Designing a small helical binder for a PilZ domain

A binder that settles on a β-sheet has to cover exposed greasy side chains without stranding the charged ones beside them. That is the problem posed by this bacterial PilZ domain-containing protein, where methionine, isoleucine and a proline-rich loop lie among lysines and carboxylates. Binding effects here come from computed structures, and neither the structures nor the outcomes have been measured.

The target sequence: MNMDERRDFVRLKKRIKVMYKVIVDRFASTAVPPNITYTDTLSGNGMTFMSAKKIDEGVKLDITFEIEDGKKQGIDTAGVVLGSKQLDGGEHEIRVKFTDIDEPQKDRLARYVMREQVKTKKK

The starting binder, an 80-residue miniprotein: QTLEEIVKEEMKKYGGGGFSEKKLFRIYFRAINKYEDISNDMDENEIALEIMTILEKFLKKIEEEAKKGKKKKKKKKKKQ

The binder's second helix lays F25, Y28 and F29 over the strands around target M19, flanked by salt bridges to target K17, K21 and D76. Its third helix reaches target I36, Y38 and the loop from A31 to P34. At each step a script makes substitutions in the parent, the best design so far.

We begin with Y28Q+M52F, and predicted binding improves. Binder F52 keeps the methionine's contacts with target A31, V32 and P33 and extends to P34, while Q28 stays against target M19 but gives up P34. Binder N45 also settles against target I36. An aromatic face suits proline rings, though the paired substitutions share the credit. This design becomes the parent.

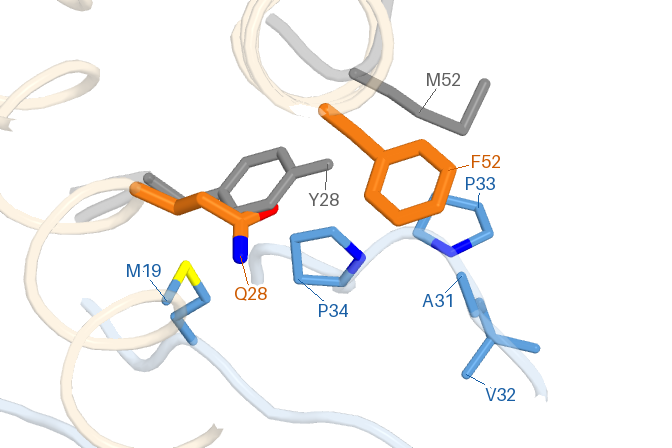
Y28Q+M52F near target M19 and A31 to P34, with old side chains in gray, new ones in orange and target residues in blue. Each close-up shows one of several predicted models, with close polar atoms joined by dashes; some don't hold up in repeat predictions, and the text doesn't count them.

Following K70D+K77I, the binder is predicted to bind about as strongly as before. Both positions lie in the third helix and make no lasting contact with the target before or after, which probably explains why even a charge reversal matters so little. The parent stays.

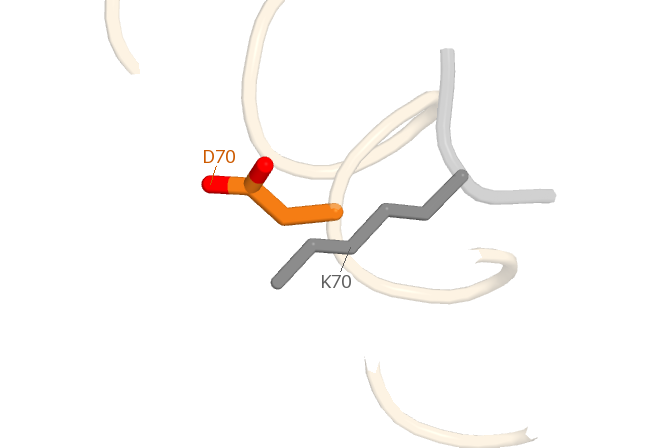
K70D, with the old binder laid onto the new pose and no target residue near enough to draw.

The predicted consequence of F29L is weakened binding. In the parent, the binder's ring spans target K17, M19, T64, F65 and E66. With leucine, the complex cannot be modelled reliably, so the new contacts are unknown. A smaller, branched side chain may cover too little of this broad patch, and F29 stays.

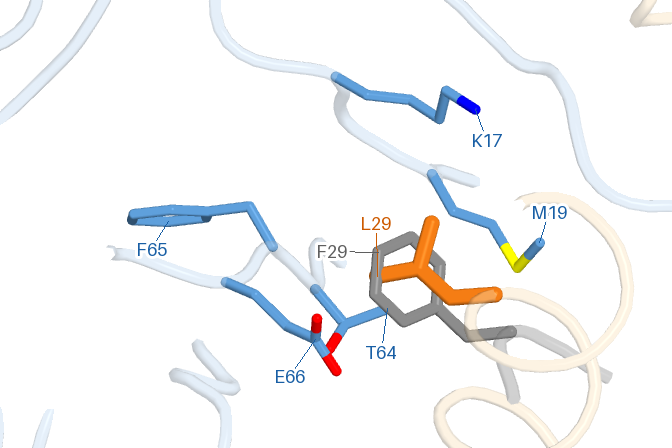
F29L beside target K17, M19, T64, F65 and E66.

Basically, F52V pushes predicted binding downward. Phenylalanine lies along the target loop from A31 to P34, whereas the valine design finds no dependable placement. Valine is hydrophobic but probably too short to span the loop, and it is less comfortable in a helix. It is discarded.

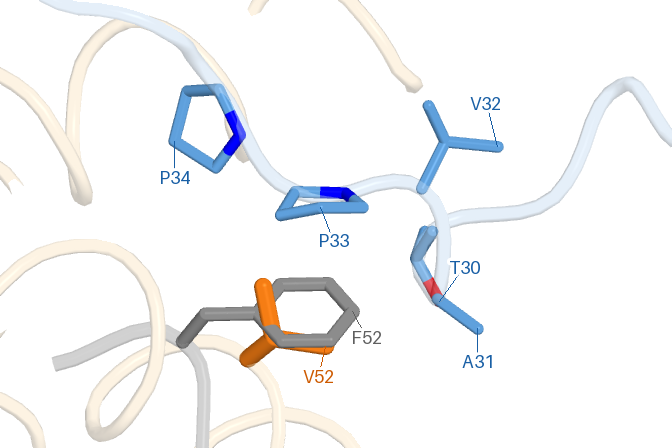
F52V next to the target loop from T30 to P34.

Next comes F29K, and modelled binding worsens sharply. The binding geometry is again uncertain. Lysine could in principle pair with target E66, but it removes the ring over M19 and brings positive charge near target K17. Together with leucine, it suggests that this position needs a broad nonpolar face. The parent is unchanged.

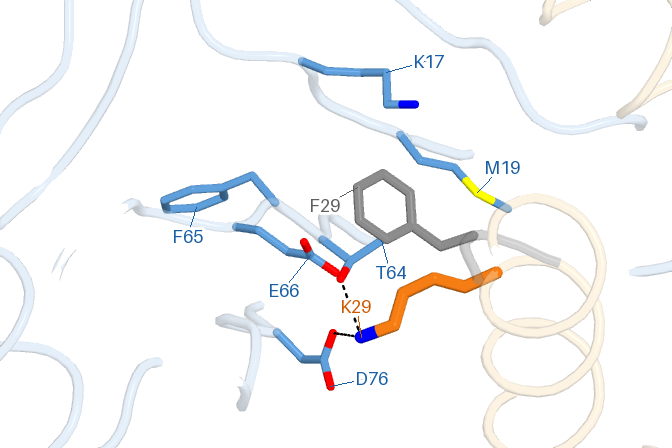
F29K with target K17, M19, T64, F65, E66 and D76.

After F52Y, the binder is expected to hold the target more weakly. Tyrosine still meets target A31, V32 and P33 but loses P34. Its hydroxyl may shift the ring or be costly to shield from water, so aromatic character alone seems insufficient. Phenylalanine remains.

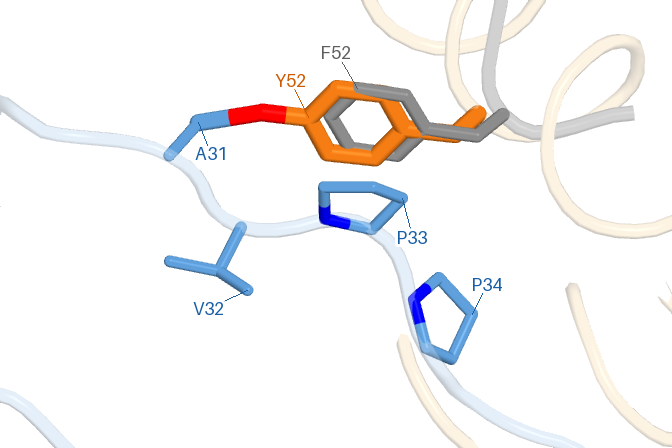
F52Y alongside target A31, V32, P33 and P34.

The computed result of E44L+L49M is preserved binding. Binder L44 rests on target I36 and Y38 as glutamate did, minus the hydrogen bond to Y38, and M49 takes over leucine's contact with target P33. Extra nonpolar contact might offset the lost bond, but the pair cannot be separated. Neither is kept.

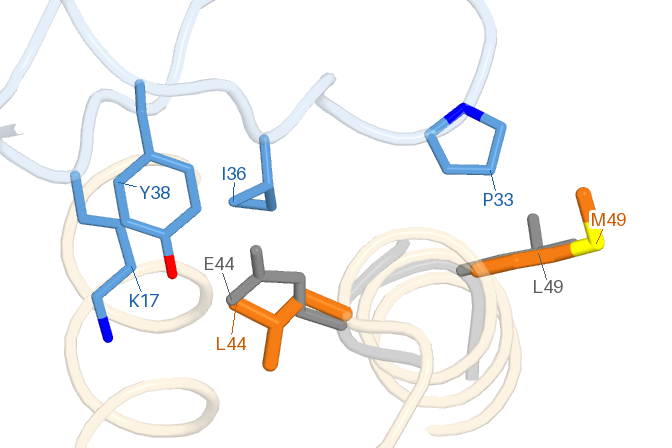
E44L+L49M near target K17, P33, I36 and Y38.

R26A sends predicted binding downward. The binder's arginine forms a salt bridge with target D76, which alanine cannot make, and the variant has no trustworthy docked structure. That charge pair plausibly helps position the second helix, and R26 stays.

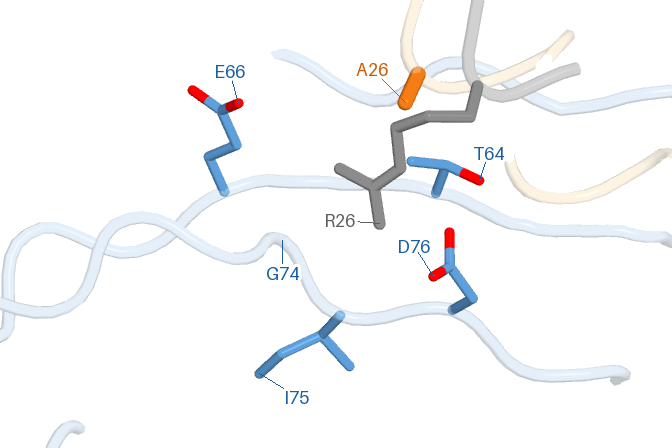
R26A with target T64, E66 and G74 to D76.

The step to consider now is F29L+E36I, and predicted binding falls steeply. It removes both the ring over target M19 and binder E36's salt bridge to target K17, leaving the new contacts unresolved. The drop exceeds that of F29L alone, suggesting that losing the carboxylate adds a cost, at least in this combination. Both are dropped.

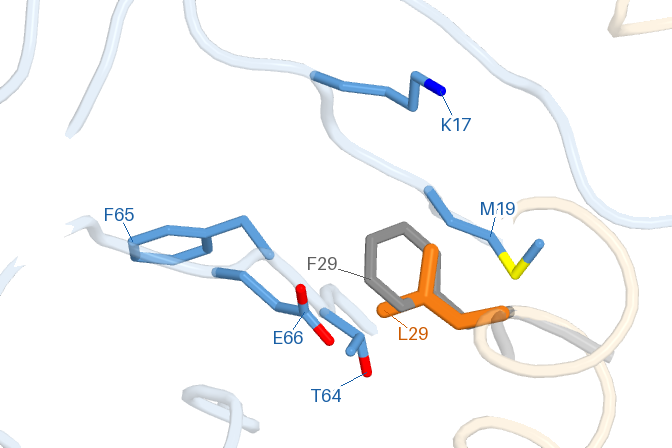
F29L, from the F29L+E36I pair, among target K17, M19, T64, F65 and E66.

Following N45T+A48M, the modelled binder binds more weakly. Binder M48 presses against target P34 and I36, which alanine only grazed, and binder E21 gains a hydrogen bond to target S29. But T45 loses steady contact, including asparagine's hydrogen bond to the backbone of target I36. That bond may be worth more than the added packing, although the methionine could also be at fault. The parent stays.

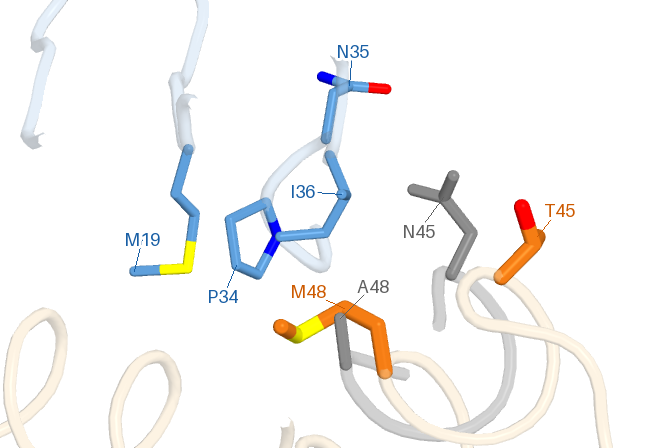
N45T+A48M by target M19, P34, N35 and I36.

The expected effect of E44K is weakened binding. The binder's glutamate lies against target I36 and Y38 and hydrogen-bonds to the latter, while the lysine design cannot be placed with confidence. Since leucine was tolerated here as part of a pair, the likelier problem is positive charge close to target K17. E44 is retained.

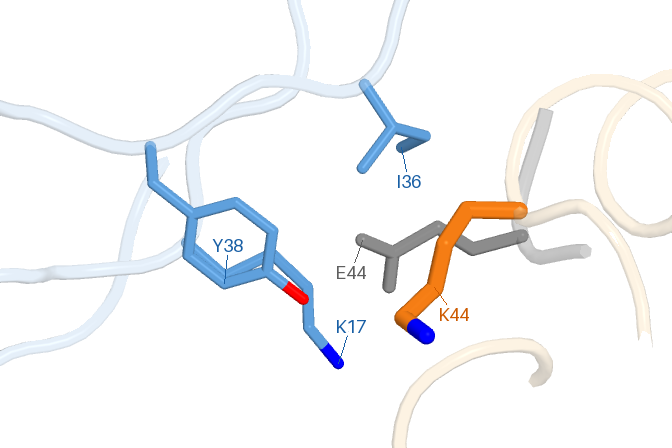
E44K near target K17, I36 and Y38.

In the predictions, N45W moves binding downward. Tryptophan replaces the small amide that bonds to the backbone of target I36, and no reliable complex emerges. As with threonine, the inference is that asparagine's reach and polar geometry are hard to replace. N45 stays.

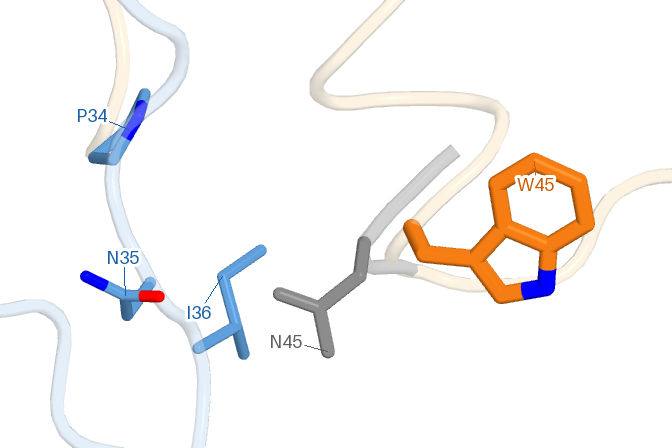
N45W beside target P34, N35 and I36.

With E56Q, computed binding improves. This third-helix position merely brushes the target, at A31 before and T30 after. Elsewhere, binder F52 adds contact with target T30, and binder E21 hydrogen-bonds to target S29. Removing a charge may let the loop settle closer, but such faint direct contact does not really explain the gain. This is the new parent.

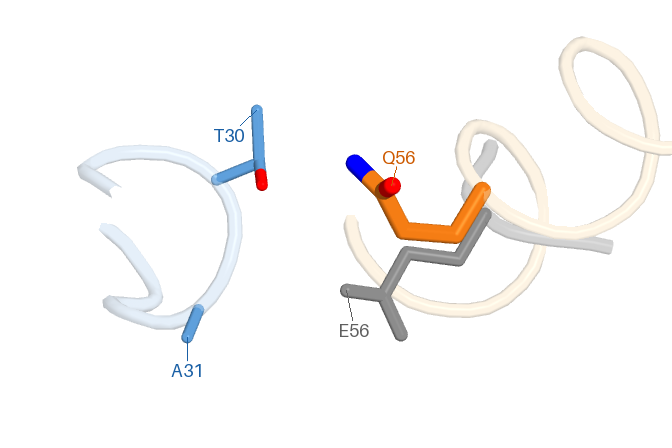
E56Q next to target T30 and A31.

After E21D, predicted binding is about as strong as before. The binder's shorter carboxylate keeps the hydrogen bond to target S29 and no longer sits close to the like-charged target D62. Any relief from repulsion brings no clear benefit, so glutamate stays.

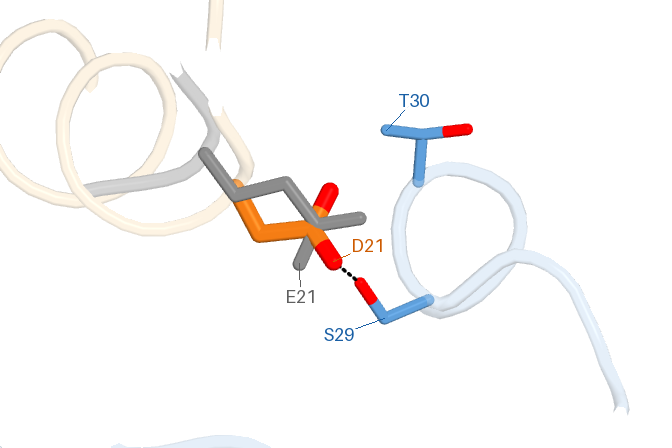
E21D near target S29 and T30.

The modelled consequence of E21L+Q28V is greatly weakened binding. Leucine cannot make binder E21's hydrogen bond to target S29, and valine puts a short, β-branched side chain where glutamine lay on target M19. The resulting structure is too uncertain to read, and either substitution could be responsible. Neither goes forward.

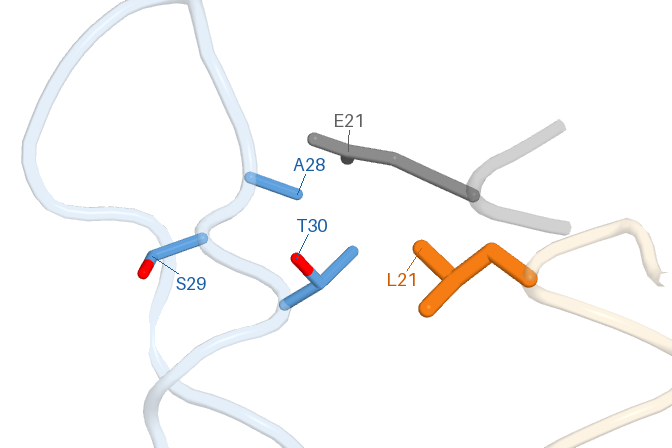
E21L, from the E21L+Q28V pair, with target A28, S29 and T30.

Basically, F25L pushes predicted binding far upward. Leucine keeps the ring's contacts with target M19, Y20, D62, I63 and T64, and trades target K21 for P34. Binder E21 now forms a salt bridge with target K21, while binder K22 meets target T77 and pairs with D100. Contacts from binder N45 to the target's I36 and from F52 to T30 loosen, though N45 keeps its backbone hydrogen bond. The smaller side chain probably lets the helix seat better and its charges find partners. This becomes the parent.

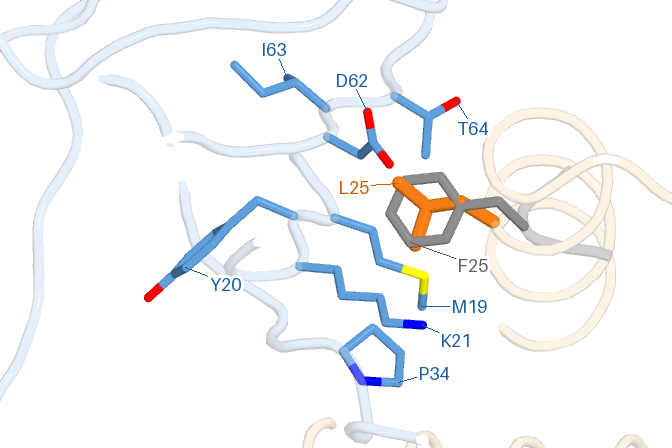
F25L among target M19, Y20, K21, P34 and D62 to T64.

Then comes Q56N, and predicted binding holds. Where glutamine skimmed target A31, asparagine hydrogen-bonds to the backbone of target T30, and binder F52 regains T30. However, binder L25 and Q28 both lose contact with target P34, so gains and losses may cancel. The parent stays.

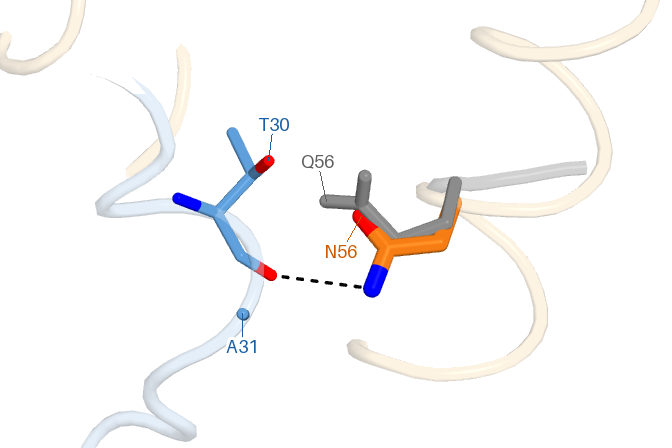
Q56N beside target T30 and A31.

The best design overall carries F25L+Y28Q+M52F+E56Q. It is predicted to bind far better than the starting binder, with a confidently modelled interface.

Its sequence: QTLEEIVKEEMKKYGGGGFSEKKLLRIQFRAINKYEDISNDMDENEIALEIFTILQKFLKKIEEEAKKGKKKKKKKKKKQ

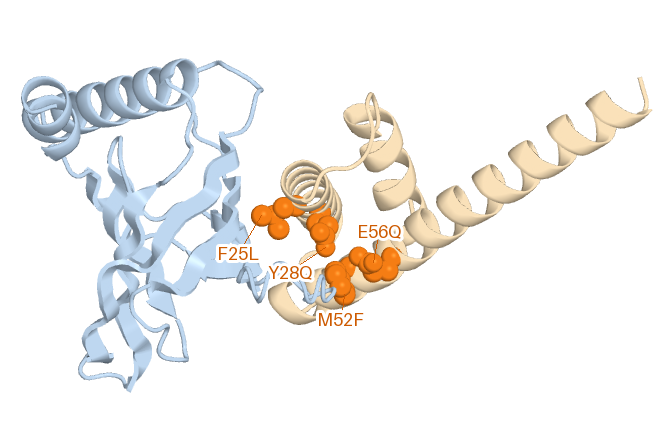
The final complex, with the target in pale blue, the binder in pale orange and side chains that differ from the start as orange spheres.

For this target, the predictions favor a nonpolar core with each side chain sized to its patch. Binder position 29 wants phenylalanine across target M19 and T64 to E66, while position 25, a helical turn away, does better with leucine. Position 52 wants phenylalanine along the target's proline-rich loop, in preference to valine or tyrosine.

Around that core, the predictions favor keeping binder R26 opposite target D76, E36 opposite target K17, and N45 on the backbone of target I36. The best model also pairs binder E21 with target K21, K22 with D100 and R30 with E66, and has neutral amides at binder positions 28 and 56. Avoid lysine at binder positions 29 and 44, near target K17, and be wary of trading polar partners for hydrophobic bulk.